# Side-chain choices in a minibinder against a DinB-like domain-containing protein

The target is a DinB-like domain-containing protein.

Target sequence: MIKKPRYDEYRPYFATYIDLVPDNADVLQVLKDNQQKTFDFFSSLSNEQAMYTYAEGKWTLKEVLGHMIDTERVFSYRAFVFSREDISLPGFDQDTYINSTDYNNRDILDLAGEYKALREATLYLYRSFSHEQLTRSGVASGNLVNVAALVHMTAGHELYHLNLIEERYQQ

Starting binder sequence: GPMTIEEFKEEIREMLEEGNGALKAYMRKNGKGDALEKIEAALKTDDEDDVLDAFMNAFNARDAYQKAQ

Predicted structure:
Amino acid sequence: MIKKPRYDEYRPYFATYIDLVPDNADVLQVLKDNQQKTFDFFSSLSNEQAMYTYAEGKWTLKEVLGHMIDTERVFSYRAFVFSREDISLPGFDQDTYINSTDYNNRDILDLAGEYKALREATLYLYRSFSHEQLTRSGVASGNLVNVAALVHMTAGHELYHLNLIEERYQQ
Amino acid sequence: GPMTIEEFKEEIREMLEEGNGALKAYMRKNGKGDALEKIEAALKTDDEDDVLDAFMNAFNARDAYQKAQ
Repeated sequence: MIKKPRYDEYRPYFATYIDLVPDNADVLQVLKDNQQKTFDFFSSLSNEQAMYTYAEGKWTLKEVLGHMIDTERVFSYRAFVFSREDISLPGFDQDTYINSTDYNNRDILDLAGEYKALREATLYLYRSFSHEQLTRSGVASGNLVNVAALVHMTAGHELYHLNLIEERYQQ
Repeated sequence: GPMTIEEFKEEIREMLEEGNGALKAYMRKNGKGDALEKIEAALKTDDEDDVLDAFMNAFNARDAYQKAQ
């Protein structure tokens, strides 16, 4: 099992995601189980249902899924890089990324399929990490973070958005 | 443990006021004026998601600003 990082191994704001992963959970199993959960939810939606937003100025469900895809690409890329070299990588502006493409013009089944394929690739990458690689770190958006933290952030970020969907999009 | 909403807001305020507002000026000059307005609006709400998004956007903008110096 990949050990959850200590609080002194990452900046406090990442705890917002990492703390959502249960302390005794196998984070790779969490990622695998939630792959199916996320895929089932989004693939059950019509394209009209996937355009729902709970308030003016908030993302549609298509954009929420698009953001989850964007973020997993970024977190898994950082994990990929930092497992190999200790360098600095830029942050990403999530609103700019959503507004620079048109997730609303895509078919929800196509987006769900992309999400599922991405997660499968992520799982192969994360399973491949040795214990030593998991301790390696780099700088992302000016913040020190190690590979184990990025693995837990990937799971926690998904849990954050699944909770948000339940709380606000299923009214 | 995790940061509270008010802790996130205080960090945002500190970033926006650092260097006599240098980050805000940078954002306005570089086409991020709308993003800055959303960040400032989030400081007036108790919506956890809005505040977290604002924090991340301000933090990434500051990183870009610092690298541009």

All structures and effects described here are predictions from a structural model and have not been verified by experiment.

## The polar contacts of helix 4

The first mutation, D63E, is predicted to be very harmful. Asp63, on binder helix 4, rests against target Ser141, whereas the glutamate variant cannot be placed reliably on the target. The charge is unchanged, so the extra length is the likely problem.

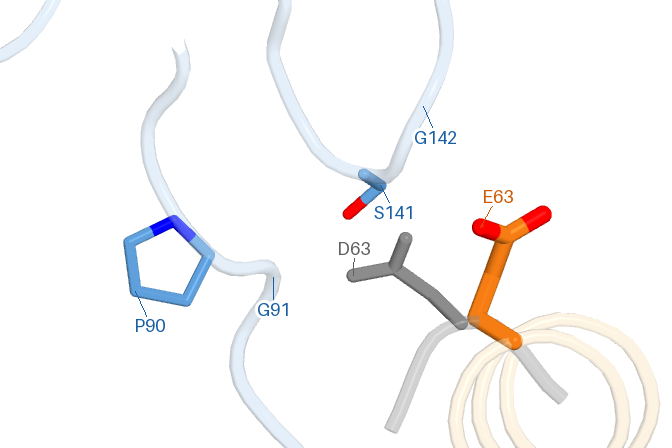
D63E, with the old side chain in gray, the new one in orange, and target Pro90, Gly91, Ser141 and Gly142 in blue. Only one of the repeated predictions is pictured each time, with dashes for its possible hydrogen bonds; a bond that most other predictions lack is treated as absent in the text.

With D53N, predicted binding is much stronger. Both aspartate and asparagine at this helix 4 position hydrogen-bond to target Gln94, so the contacts alone do not explain the gain. Removing a negative charge may ease repulsion from neighboring target Asp95. This variant becomes the parent sequence, on which further mutations are made.

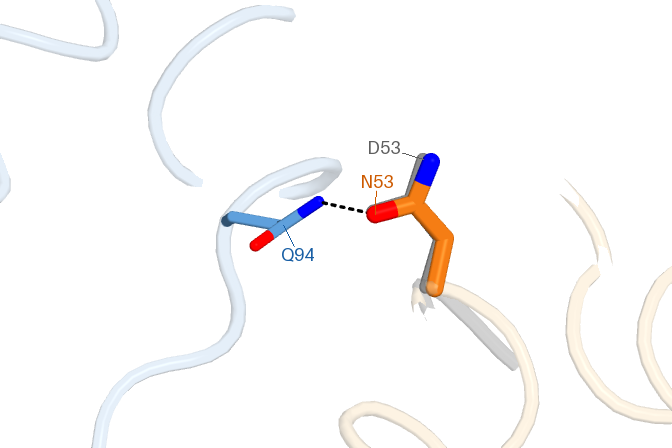
D53N beside target Gln94.

K67H is predicted to be harmless but brings no gain. Binder Lys67, near the end of helix 4, only grazes target Ser88, Leu89 and Pro90, and histidine grazes Ser88 alone. Contacts appear elsewhere, including one between binder Met56 and target Tyr17, without net benefit. The parent keeps lysine.

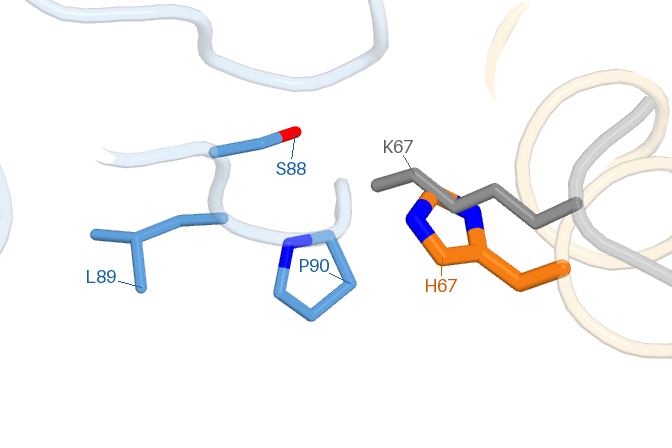
K67H with target Ser88, Leu89 and Pro90.

## The two ends of helix 4

Together, D50E and L52T make the modelled interaction much weaker. In the parent, Asp50 forms a salt bridge with target Lys58, and Leu52 lies against target Tyr17 and Tyr160. The variant has no dependable binding geometry. A longer acid could misalign the bridge, and threonine offers less nonpolar surface, but the two effects cannot be separated.

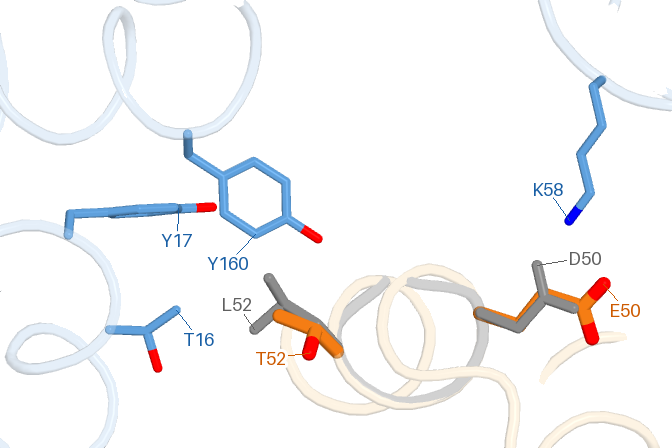
L52T and D50E laid onto the parent's pose, with target Thr16, Tyr17, Lys58 and Tyr160.

D49T is predicted to be very harmful. Binder Asp49 hydrogen-bonds to target Tyr160 and touches target Leu164, while threonine keeps only the hydrogen bond. The lost packing may matter, as may the lost charge, since aspartate generally suits the first turn of a helix.

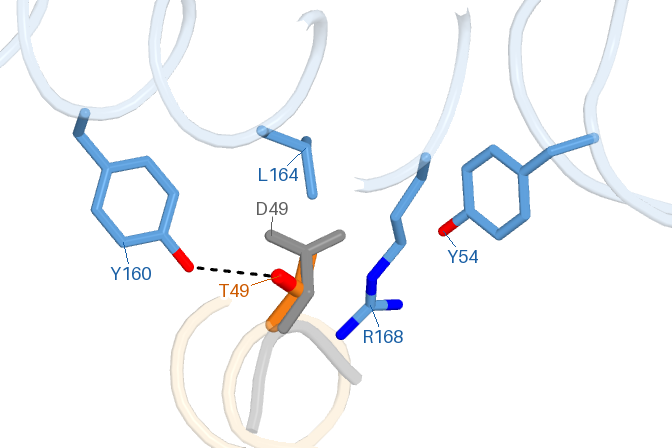
D49T among target Tyr54, Tyr160, Leu164 and Arg168.

Predicted binding is much weaker with D63L. In the current parent, Asp63 contacts target Ser141 and hydrogen-bonds to the backbone of target Gly142. A leucine side chain cannot make that bond and brings more bulk to this loop, which may be why the variant has no convincing placement.

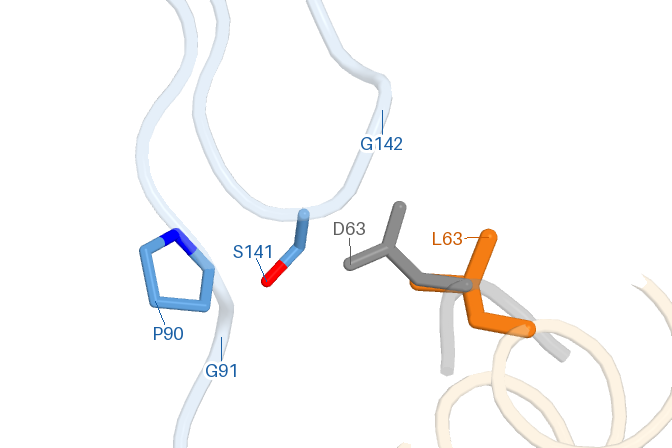
D63L near target Pro90, Gly91, Ser141 and Gly142.

L52Y greatly weakens the modelled interaction. Binder Leu52 fits against target Tyr17 and Tyr160, but with tyrosine in its place the complex becomes uncertain. The space beside these rings probably suits a medium-sized aliphatic group better than another ring with a polar tip.

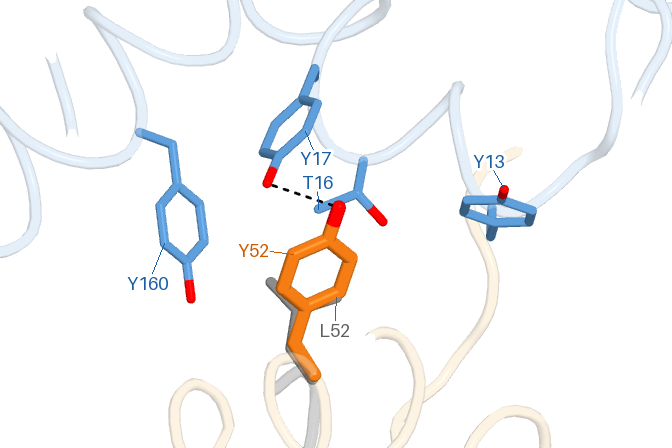
L52Y with target Tyr13, Thr16, Tyr17 and Tyr160.

## Helix 1 and the middle of helix 4

The combination of F8Y and N60W is predicted to be very harmful. Phe8, on binder helix 1, leans on target Tyr13, while binder Asn60 hydrogen-bonds to target Ser141 and the backbone of target Phe92. With both side chains enlarged, no reliable complex emerges, and this variant alone cannot assign the blame.

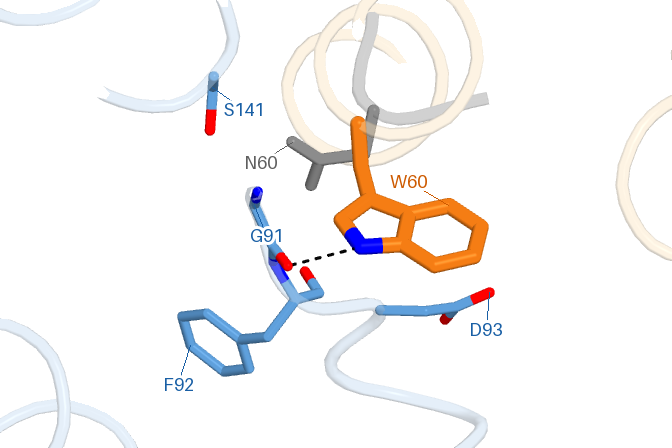
N60W with target Gly91, Phe92, Asp93 and Ser141.

With F8Y alone, predicted binding is weaker. The binder's ring exchanges its packing against target Tyr13 for a hydrogen bond to target Thr16, and binder Leu52 loses contact with target Tyr17. The new bond apparently does not repay the lost packing. The penalty is smaller than for the pair, suggesting that N60W adds to the harm in that combination.

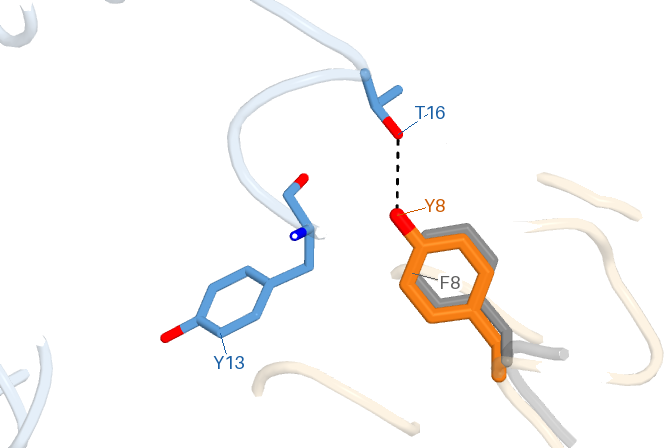
F8Y beside target Tyr13 and Thr16.

## The acidic side chains in and beside helix 4

D50A makes the modelled interaction much weaker. Alanine cannot replace the salt bridge from binder Asp50 to target Lys58, and the variant's position on the target is unresolved. As a single mutation, it points to the importance of this carboxylate.

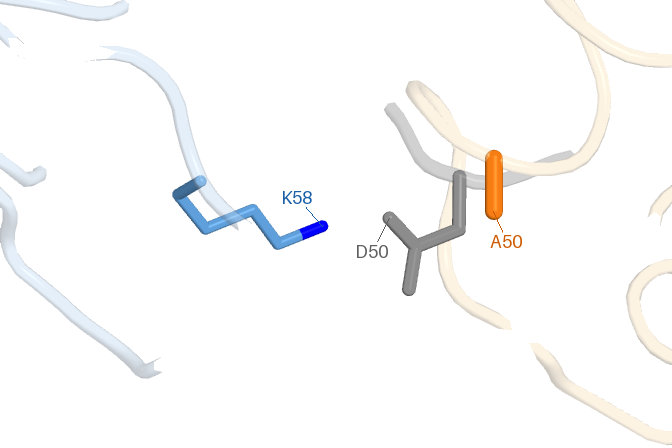
D50A opposite target Lys58.

Pairing D63M with K67Q is predicted to be harmful. Binder Met63 still touches target Ser141 but lacks aspartate's hydrogen bond to target Gly142, and binder Gln67 gives up lysine's faint contacts. The salt bridge from binder Lys38 to target Asp95 also disappears. Flexible methionine may be easier to accommodate than leucine, although the second mutation clouds the comparison.

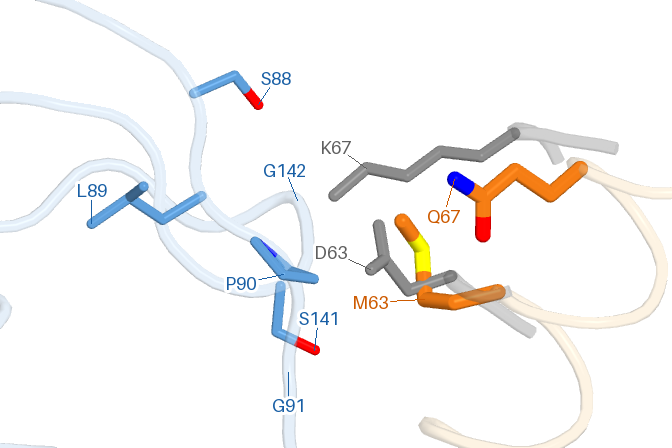
D63M and K67Q with target Ser88, Leu89, Pro90, Gly91, Ser141 and Gly142.

When D47F and D49S are combined, predicted binding is much weaker. Binder Asp47, in the loop before helix 4, pairs with target Arg168, and binder Asp49 contacts target Tyr160 and Leu164. The variant finds no trustworthy placement, plausibly because it removes negative charge facing a basic patch, though either mutation could be responsible.

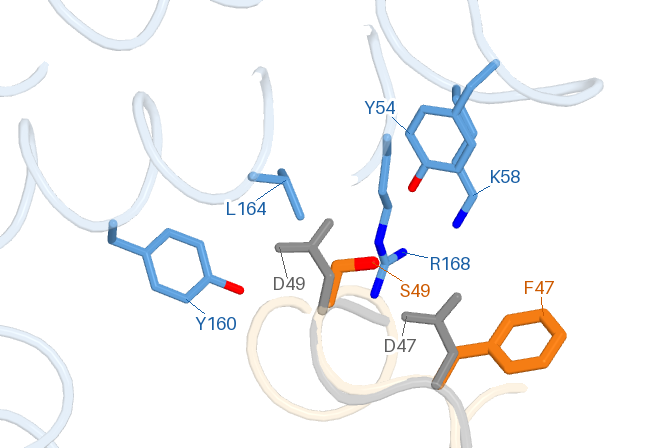
D49S and D47F laid onto the parent's pose, with target Tyr54, Lys58, Tyr160, Leu164 and Arg168.

D63K is predicted to be very harmful. A long, positive side chain replaces the short acid that meets target Ser141 and Gly142, leaving the binding mode uncertain. Glutamate, leucine, methionine and lysine are all larger than aspartate, so compact size and hydrogen-bond geometry probably both matter here.

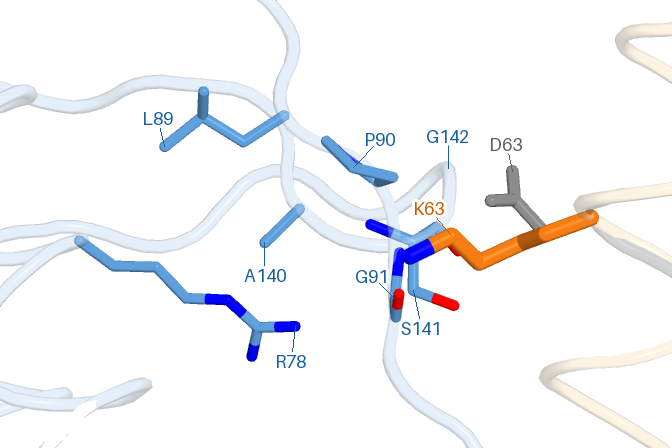
D63K laid onto the parent's pose, with target Arg78, Leu89, Pro90, Gly91, Ala140, Ser141 and Gly142.

## Helix 2 and the surface around target Tyr13

A25E leaves predicted binding essentially unchanged. Neither alanine nor glutamate at this position on binder helix 2 makes a lasting contact with the target, which likely explains the tolerance. The mutation is not carried forward.

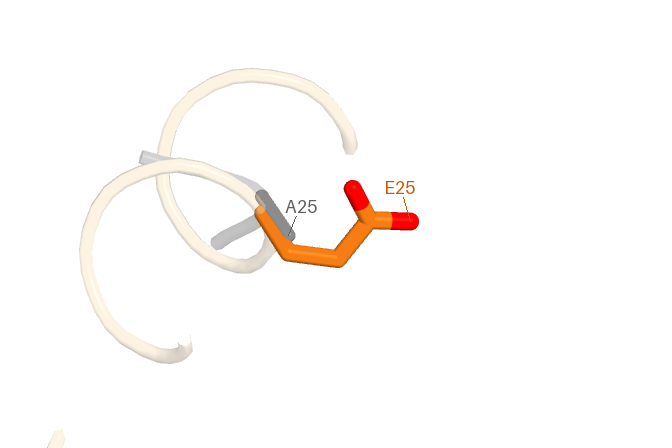
A25E, with no target residue close enough to be drawn.

With G1P and F55L together, the modelled interaction gets stronger. At the binder's amino terminus, glycine brushes target Tyr7, Ala15 and Asp19, while proline brushes only Tyr7. On helix 4, leucine keeps phenylalanine's contact with target Tyr13. Elsewhere, binder Asp47 gains a salt bridge to target Lys58, binder Asn53 replaces binder Asn57 in hydrogen-bonding to target Asp95, and binder Asp49 and Phe59 lose some packing. The smaller leucine may let the helix settle differently, but neither mutation can be credited alone. Both enter the parent sequence.

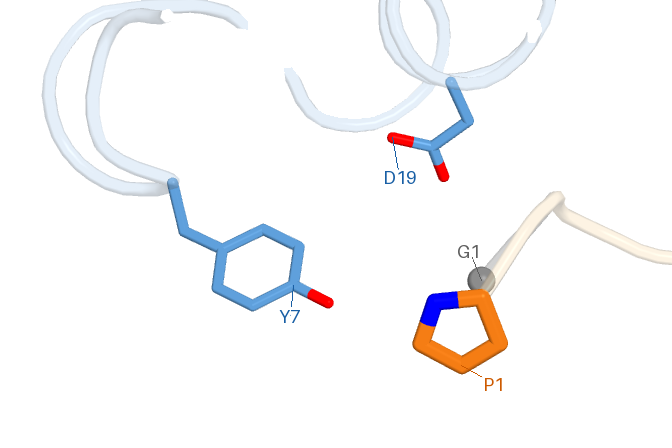
G1P near target Tyr7 and Asp19.

F8W with F59W is predicted to be very harmful. Binder Trp8 presses on target Thr16, which phenylalanine only skims. However, binder Phe59 contacts target Arg11, Tyr13 and Asn143, and tryptophan there retains only Arg11. Hydrogen bonds from the binder's Asn60 backbone to target Ser141 and from binder Lys67 to target Ser88 are also lost, suggesting that one or both larger rings displace helix 4.

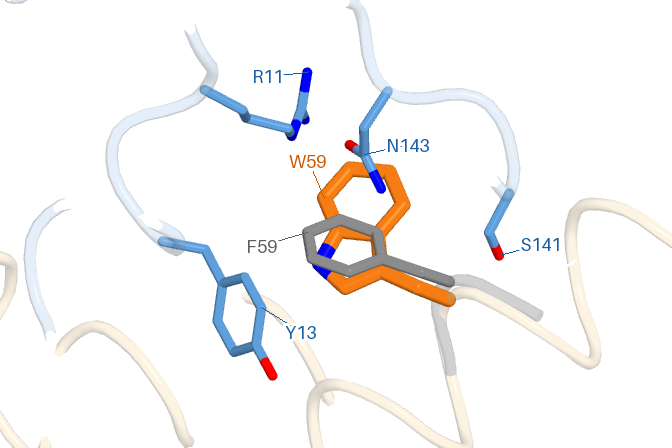
F59W among target Arg11, Tyr13, Ser141 and Asn143.

## The target segment from Gly91 to Asp95

Predicted binding is weaker with E11D and N53H. Shortening Glu11 on binder helix 1 removes its salt bridge to target Arg11. Binder His53 keeps asparagine's contacts with target Gln94 and Asp95 and also reaches target Trp59. Other contacts rearrange, with binder Lys32 gaining a salt bridge while binder Lys38 and Asp47 each lose one. Either the shorter acid or the bulkier ring could account for the decline.

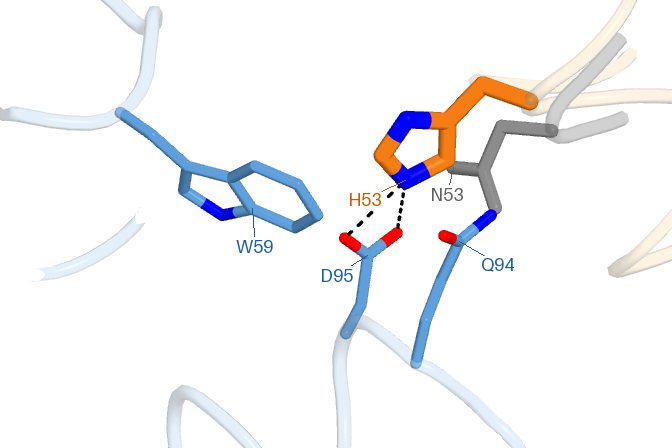
N53H with target Trp59, Gln94 and Asp95.

N57K is predicted to be helpful. Asn57, midway along binder helix 4, only just reaches target Phe92 and Asp93, whereas lysine forms salt bridges with target Asp93 and Asp95. This charge pairing appears to outweigh losses elsewhere, including the hydrogen bond from binder Asn53 to target Gln94. Like D53N, the mutation makes the binder less negative opposite an acidic segment, and it joins the parent sequence.

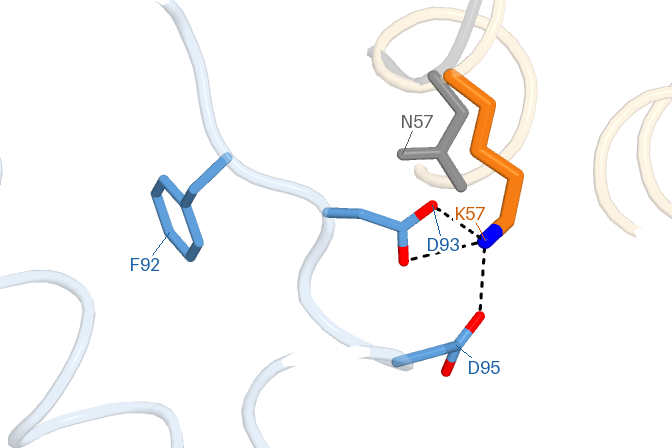
N57K with target Phe92, Asp93 and Asp95.

On this parent, N60W is predicted to be harmless, with no net gain. Tryptophan gives up asparagine's side-chain hydrogen bonds to target Phe92 and Ser141, but lies across target Gly91, Phe92 and Asp93 and keeps the backbone bond to Ser141. Packing seems to compensate for polar bonding, so the earlier harm alongside F8Y probably depends on the surrounding sequence. The parent keeps Asn60.

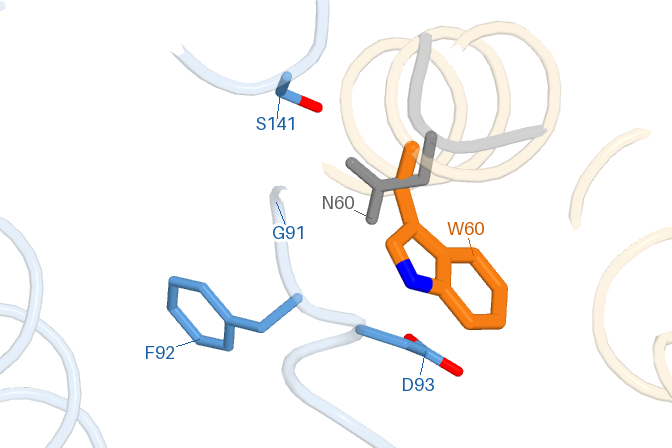
N60W in the Lys57 parent, with target Gly91, Phe92, Asp93 and Ser141.

## The interface as a whole

The best design carries G1P, D53N, F55L and N57K, and its predicted binding is much stronger than that of the starting sequence.

Final binder sequence: PPMTIEEFKEEIREMLEEGNGALKAYMRKNGKGDALEKIEAALKTDDEDDVLNALMKAFNARDAYQKAQ

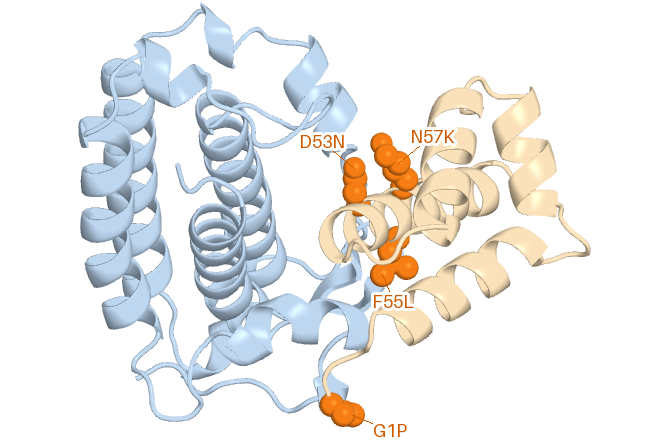
The final complex, with the target in pale blue, the binder in pale orange, and side chains that differ from the start as orange spheres.

The predictions favor an interface carried mainly by binder helix 4, with charge matched locally to the target. Binder Asp47 and Asp50 meet the basic patch of target Lys58 and Arg168, while binder Asp49 bonds to target Tyr160. Opposite target Asp93 to Asp95, the preference is for a neutral amide at binder position 53 and lysine at 57. Binder Leu52, Leu55, Met56 and Phe59 provide a nonpolar surface around target Tyr13, and a compact aspartate at binder position 63 suits the loop at target Ser141.

The predictions disfavor larger side chains at binder position 63, removal of the acids at 49 or 50, tyrosine at 8 or 52, and tryptophans at 8 and 59 together. Binder positions 25 and 67, and position 60 in the final sequence, tolerate the single mutations tried but gain nothing from them.